The starting design is a minibinder of 89 residues that lays two helices and their connecting loop against a MerR family transcriptional regulator from Thermobaculum terrenum. The structures and binding effects described here all come from calculation, not from experiment.

Target sequence: MEYRNDRSFPKYTISVVSEMTGVPVHTIRQYEQQGLIRPARTTGKTRRYSDEDVEMIMQIADLARKGINYPGIREVLRIRKEHTSNHPDKPNKQSA

Starting binder: QKIDVEKYTNELRRLAINAVSKYGRDKRLRALLIKAFKPIQGLEKVKKDDEESEKLKKKYVKRIEKAKKKMEEYIKEKEKEQKEKEKAQ

Computed backbone of the complex, before any changes:
């Protein structure tokens, strides 16, 4: 990975993510257990979350609040990821 | 006049999700998200309809409206910065 400031760089603890998203810590752990997110781990095995993980957690929580079950949430996220992938590649545009 | 909880919380949630998609790396956004989601959680936990509960709902709604205004101002600042950079090319 090229840059410390990219959206995939792990930086937040679970308690900070819980405050940022309004999602309880135990629910964030459920999302991980369900394979909806996969946060990085430090050498001490502490979970660290990226900005991309924060966005994903917010999207999952929004879908769950609407009554969508985890298999449905997984499918919606897959479809959204495919839709985003139809944009032009980004690395060369981000030269600044 | 009943407070439409979902209207206030949904508007701010949508704004927050869009801001994270665009500016998720920005440290200033973290503080704004925390200020937004605390009163959202508080409002959603109020289950009773008595007078004390209505006062509490109104306090959360005021905090949500303030957070929405702050988020909108933040987004406008980010858009202005982008326009200024385009102008200076």
């Amino acid at each position: 990975m090229e840059y410390r400031n990219d959206r995939s760089f792990p930086k937040y603890t679970i308690s900070v993510v819980s405050e940022m998203t309004g999602v309880p810590v135990h629910t964030i752990r459920q999302y991980e257990q369900q394979g909806l997110i996969r946060p990085a781990r430090t050498t001490g095995k502490t979970r660290r979350y990226s900005d991309e993980d924060v966005e994903m957690i917010m999207q999952i929580a929004d879908l769950a609040r609407k009554g969508i079950n985890y298999p449905g949430i997984r499918e919606v996220l897959r479809i959204r990821k495919e839709h985003t992938s139809n944009h032009p590649d980004k690395p060369n545009k981000q030269s600044a | 006049q009943k407070i439409d909880v979902e209207k206030y919380t949904n508007e701010l949630r949508r704004l927050a999700i869009n801001a994270v998609s665009k500016y998720g790396r920005d440290k200033r956004l973290r503080a704004l998200l925390i200020k937004a989601f605390k009163p959202i959680q508080g409002l959603e936990k109020v289950k009773k309809d008595d007078e004390e509960s209505e006062k509490l709902k109104k306090k959360y709604v005021k905090r949500i409206e303030k957070a929405k205004k702050k988020m909108e101002e933040y987004i406008k600042e980010k858009e202005k910065e982008q326009k200024e950079k385009e102008k200076a090319q």

On the binder's first helix, Ile17 and Val20 rest against the target's Met58, Ser21 hydrogen bonds to its Glu55, and Arg13 lies close to its like-charged Arg65. From the loop, Arg25 reaches the target's Asn5 and Arg7. On the second helix, Arg30, Leu33, Ile34 and Phe37 gather around the target's Met20, while Gln41 meets its Gly22.

Each step mutates the parent, meaning the best binder so far, and is judged against it.

Q: Would Val5Ile, Arg25Tyr and Gln41Asp be expected to mature affinity?

A: No, predicted affinity erodes sharply, and the variant finds no reliable pose. Val5 has no steady contact in the parent, but Arg25 and Gln41 hydrogen bond to the target's backbone at Asn5 and Gly22. A rigid tyrosine and a short aspartate may be unable to reproduce those bonds.

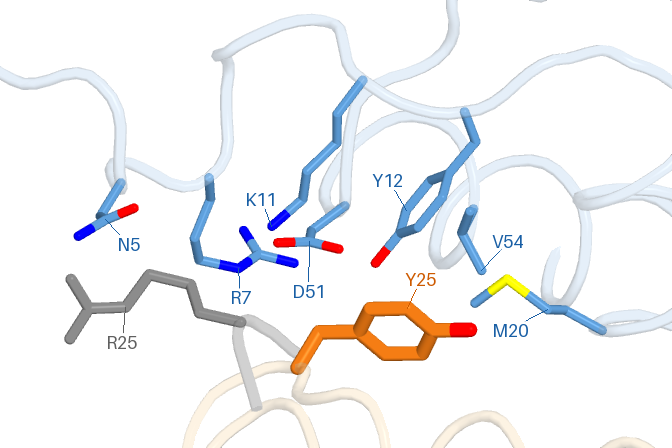
Arg25Tyr overlaid on the parent's pose, with the old side chain gray, the new one orange, and target residues including Asn5 and Arg7 blue. Here and below, any dashes link polar atoms that lie close in one sampled model; only those that persist from model to model count as bonds in the text.

Q: Is predicted binding impaired by Ala16Thr, Ser21Gly and Glu44Ser?

A: Yes, badly, leaving the binder's placement uncertain. Ala16 only grazes the target's Met58, and Glu44 has no lasting partner. Glycine at 21 removes the hydroxyl that bonds to the target's Glu55 and could loosen the first helix, though the three mutations can't be separated.

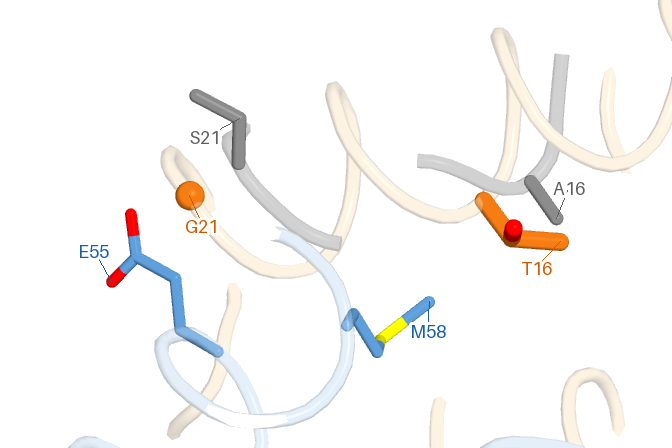
Ser21Gly and Ala16Thr beside the target's Glu55 and Met58.

Q: How's modelled binding affected by Ile34Val and Glu44Ser?

A: Very negatively, with no convincing complex. Ile34 leans on the target's Glu19 and Met20, and valine offers one carbon less to cover them. Glu44Ser has now appeared in two failures, however, so it is a suspect too.

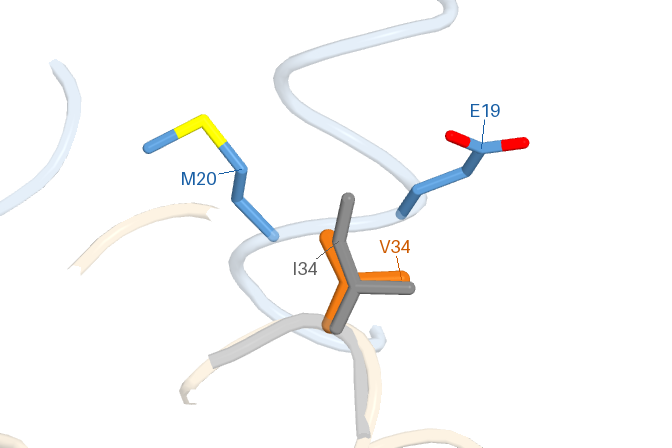
Ile34Val on the parent's pose, with the target's Glu19 and Met20.

Q: If Arg30Tyr went into the binder, would the predicted complex be more or less stable?

A: Far less stable, and here a single mutation is responsible. Arg30 lies against the target's Tyr12 and Met20, whereas the tyrosine variant has no dependable pose. The site may need a flexible chain, a positive charge or both, and tyrosine supplies neither.

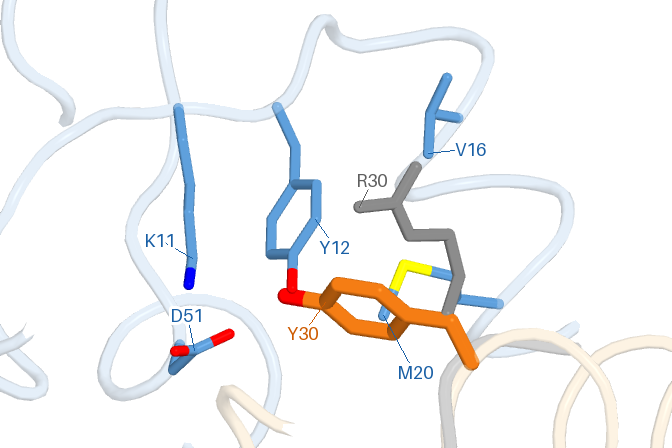
Arg30Tyr on the parent's pose, near the target's Tyr12, Val16 and Met20.

Q: Do Arg25Lys, Arg30Ser and Phe37Met count as affinity-maturing in the model?

A: No, they cut computed affinity steeply, and no clear binding mode emerges. Lysine keeps the charge at 25 but may miss the bond to the target's Asn5. Serine at 30 and methionine at 37 both reshape the surface around the target's Met20, so blame could lie in several places.

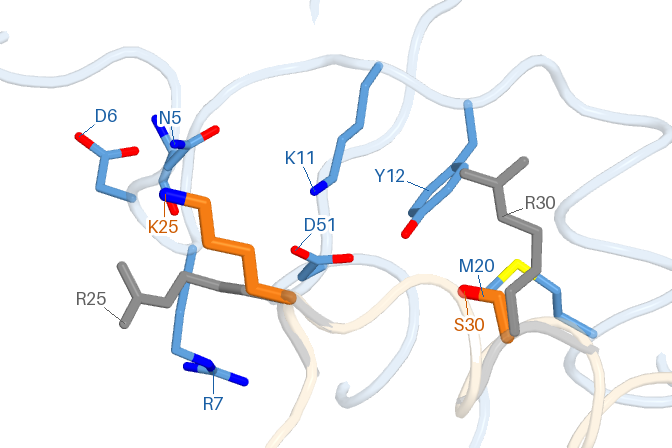
Arg25Lys and Arg30Ser on the parent's pose, with the target's Asn5, Arg7, Tyr12 and Met20.

Q: Is binding predicted to be impaired by Gln41Arg?

A: Not at all; it's predicted to be enhanced. Arginine on the second helix still rests on the target's Gly22 but gives up glutamine's backbone hydrogen bond, so that bond appears dispensable. Its length or charge may suit this target loop, although the contacts don't explain the gain. Arg41 joins the parent.

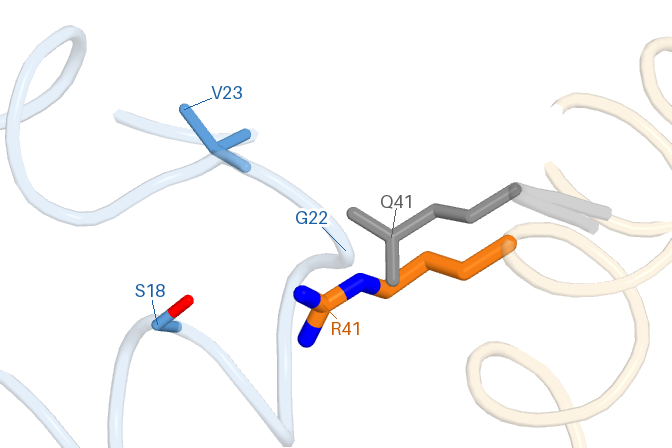
Gln41Arg near the target's Ser18, Gly22 and Val23.

Q: How do Arg13Ile, Gly24Glu and Ile34Val affect computed binding?

A: Negatively, by a wide margin, and the pose becomes doubtful. Isoleucine removes a like-charge pairing with the target's Arg65, but also arginine's reach. Glutamate at loop position 24 would bring a negative charge toward the target's Asp51, and valine again trims the cover over its Met20.

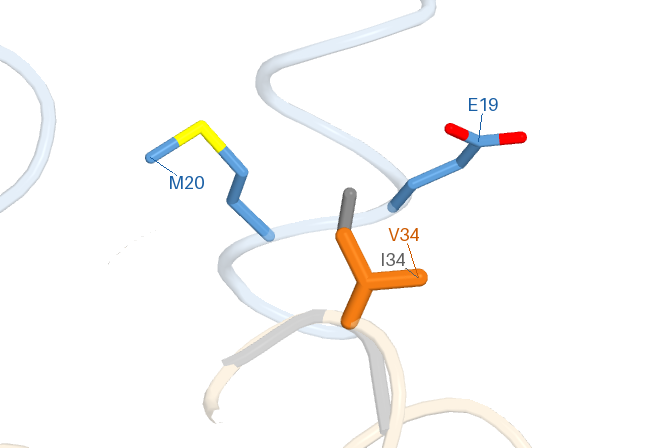
Ile34Val on the parent's pose, facing the target's Glu19 and Met20.

Q: With Asn10Ser, Gly24Ser and Phe37Gly, would the modelled complex be more or less stable?

A: More stable, and all three carry forward. Ser10 hydrogen bonds to the target's Asp62, where asparagine had no steady contact, and Ser24 settles against the Asp51 that glycine only brushed. Gly37 surrenders the ring's packing against the target's Met20, Thr21, Gly22 and Met58.

Other contacts shift too. The binder's Arg13 moves from the target's Arg65 to Ala61, Glu6 picks up Arg65, and Ala16 closes on Met58, while Ile17 lets go of Asp62 and Arg25 of Arg7. Removing the ring may let the helices reseat, but no one mutation can claim the credit.

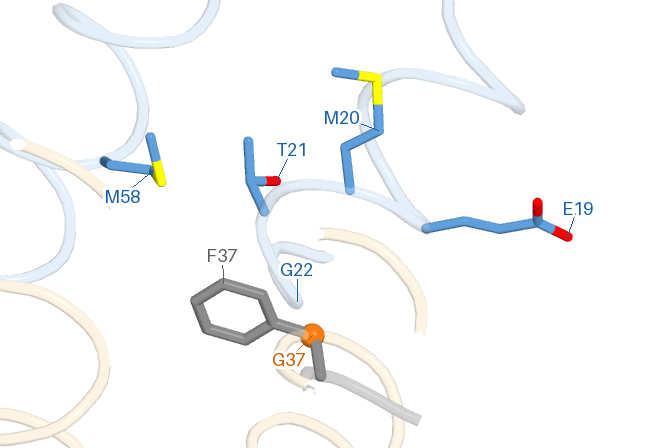
Phe37Gly with the target's Glu19, Met20, Thr21, Gly22 and Met58.

Q: Would Val20Ile with Lys38Arg be considered affinity-maturing, as predicted?

A: No, expected affinity falls a long way, with no trustworthy pose. Val20 sits on the target's Glu55 and Met58, and Lys38 skims its Glu19. Both mutations preserve chemical character while adding bulk, and the contacts don't reveal which is at fault.

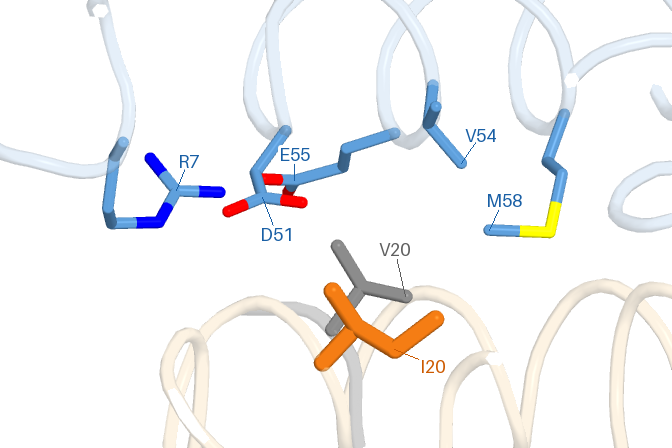
Val20Ile on the parent's pose, among the target's Asp51, Val54, Glu55 and Met58.

Q: Is modelled binding impaired by Val5Ala, Glu6Met and Arg25Ser?

A: Yes, severely; the binder has no settled position. Val5 and Glu6 now lie against the target's Arg65, with Glu6 also meeting Lys66. Shrinking one and neutralizing the other plausibly weakens the hold on this basic patch. Arg25 touches the target's Asn5 and Asp6 only lightly.

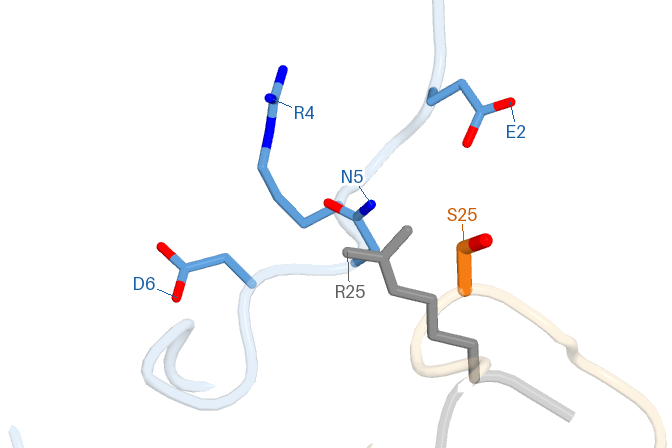
Arg25Ser near the target's Arg4, Asn5 and Asp6.

Q: How's predicted binding affected by Val20Ala?

A: It isn't, really, and the parent keeps valine. Alanine makes only glancing contact with the target's Arg7, Glu55 and Met58, where valine packs against the last two. That packing apparently contributes little here.

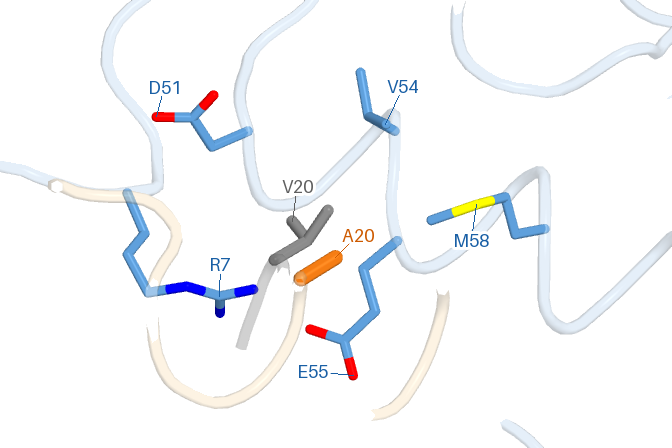
Val20Ala with the target's Arg7, Glu55 and Met58.

Q: If Glu6Asp, Arg14Lys and Ala16Val went in, would the computed complex be more or less stable?

A: Much less stable. Asp6 forms a salt bridge with the target's Arg65 but no longer packs against Lys66, and the binder's Glu44 loses its own bridge to Arg65. Lys14 sits near the like-charged Lys66, where arginine had brushed the target's Asp62. Val16 stays on the target's Met58 while Val20 comes off it, perhaps displaced by the branched newcomer. A new salt bridge can come at a cost elsewhere.

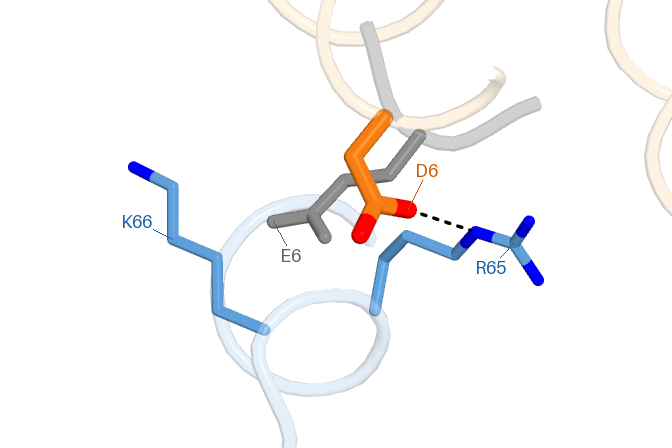
Glu6Asp beside the target's Arg65 and Lys66.

Q: Are Glu6Tyr, Arg14Asn and Gly37Thr predicted to mature affinity?

A: No, they are predicted to erode it heavily, and no credible pose remains. The first two remove charges that complement the target's Arg65, Lys66 and Asp62. Threonine also puts a branched side chain into space near the target's Met20 that may have closed around glycine.

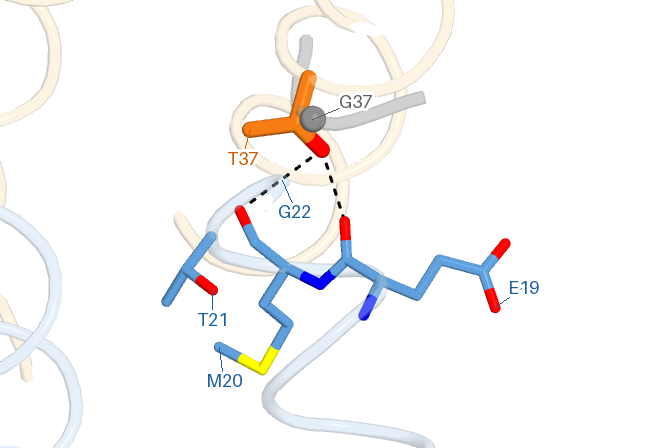
Gly37Thr with the target's Glu19, Met20, Thr21 and Gly22.

Q: Is computed binding impaired by Ser21His, Arg25Met and Arg30Tyr?

A: Yes, greatly, with the docking left unresolved. Ser21 and Arg25 make only faint contacts in this parent, while Arg30 rests on the target's Val16 and Met20. Tyrosine at 30 was damaging alone in the starting design, making it the leading suspect.

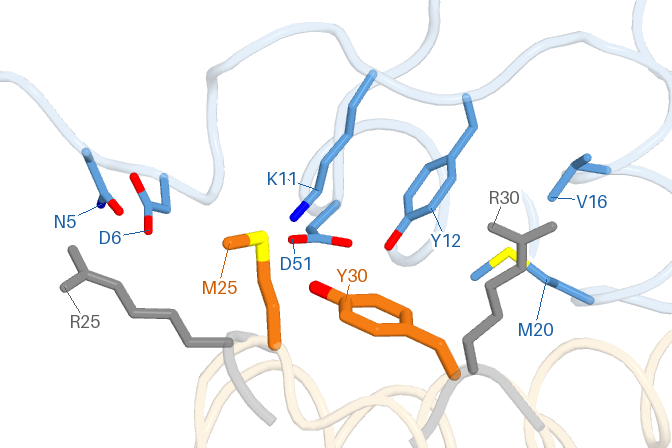
Arg30Tyr and Arg25Met on the parent's pose, with the target's Asn5, Tyr12, Val16 and Met20.

Q: How's binding expected to respond to Ser24Pro and Ile34Leu?

A: Very negatively, and the complex can't be placed with confidence. Proline restricts the loop where serine meets the target's Asp51. Leucine matches isoleucine's size but branches differently, which could spoil the fit over the target's Glu19 and Met20.

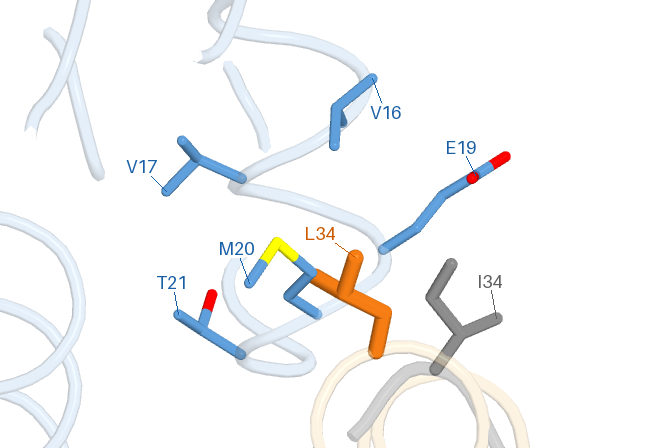
Ile34Leu on the parent's pose, near the target's Val16, Glu19 and Met20.

Q: Would Thr9Tyr, Val20Asp and Ser21Asn make the predicted complex more or less stable?

A: Far less stable, with no well-defined pose. Thr9 and Ser21 sit at the fringe, near the target's Arg65 and Glu55 respectively, and both grow larger. Aspartate at 20 would face the target's acidic Glu55 and nonpolar Met58, probably an uncomfortable home for a negative charge.

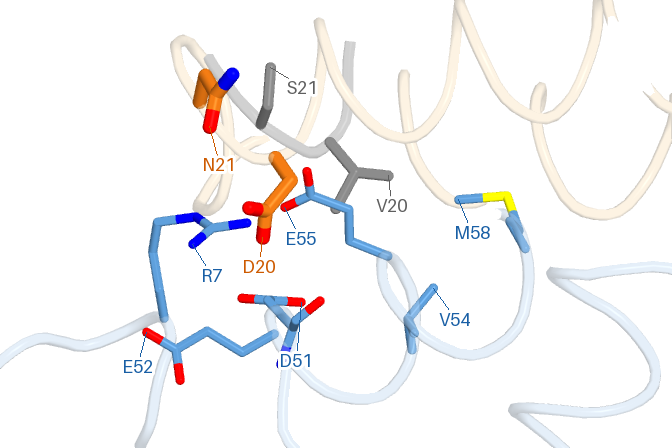
Val20Asp and Ser21Asn on the parent's pose, with the target's Asp51, Glu55 and Met58.

Q: Would Ala16Ser with Val20Ile be considered affinity-maturing in the model?

A: Yes, predicted affinity matures, and both are kept. Ser16 stays against the target's Met58, as alanine did. Ile20 retains valine's contacts with the target's Glu55 and Met58 and adds Asp51 and Val54, suggesting a better-filled surface. Since Val20Ile fared poorly alongside Lys38Arg, either that partner was harmful or Ser16 helps isoleucine fit.

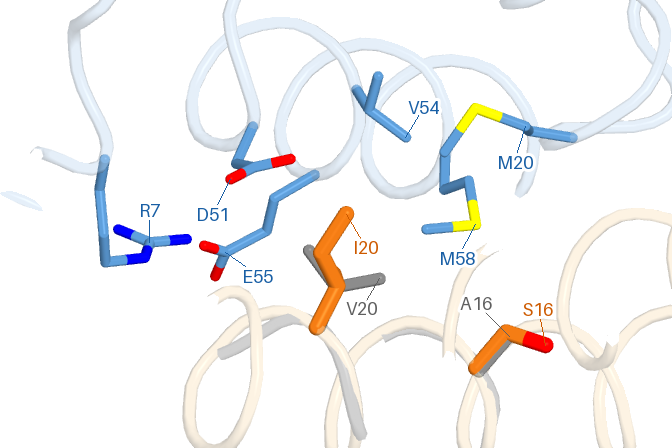
Val20Ile and Ala16Ser with the target's Asp51, Val54, Glu55 and Met58.

This is the best design overall, carrying Asn10Ser, Ala16Ser, Val20Ile, Gly24Ser, Phe37Gly and Gln41Arg. It has a confidently modelled interface and is predicted to bind far better than the start.

Final binder: QKIDVEKYTSELRRLSINAISKYSRDKRLRALLIKAGKPIRGLEKVKKDDEESEKLKKKYVKRIEKAKKKMEEYIKEKEKEQKEKEKAQ

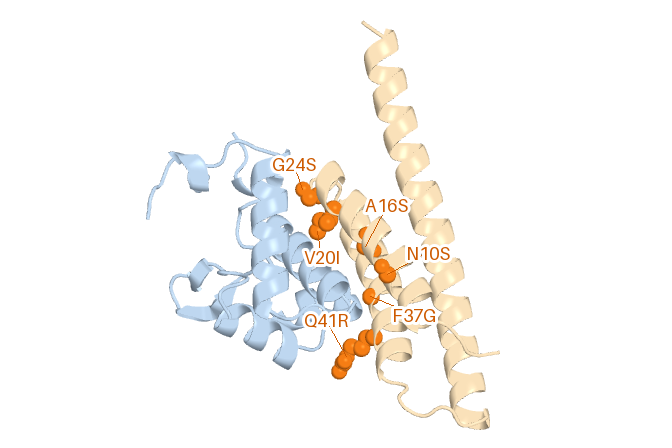
The whole final complex, with the target pale blue, the binder pale orange, and side chains that differ from the start as orange spheres.

The predictions favor close packing around the target's two exposed methionines. Its Met58 takes a small residue at binder position 16 and isoleucines at 17 and 20, along with the stem of Arg13. Its Met20 takes Arg30, Leu33 and Ile34, with glycine nearby at 37.

Around that core, the favored side chains are polar. The binder's Ser10 hydrogen bonds to the target's Asp62 and Lys66, Arg14 forms a salt bridge with Asp62, and Glu6 and Glu44 meet Arg65. At the edges, Ser24 rests on the target's Asp51, Arg25 on Asn5, and Arg41 on Gly22 and Pro24.

The clearest thing to avoid is tyrosine at 30. Evidence from combined mutations also argues, less firmly, against acids at 20 or 24, proline at 24, and replacing Glu6, Arg25 or Ile34, even with close chemical relatives.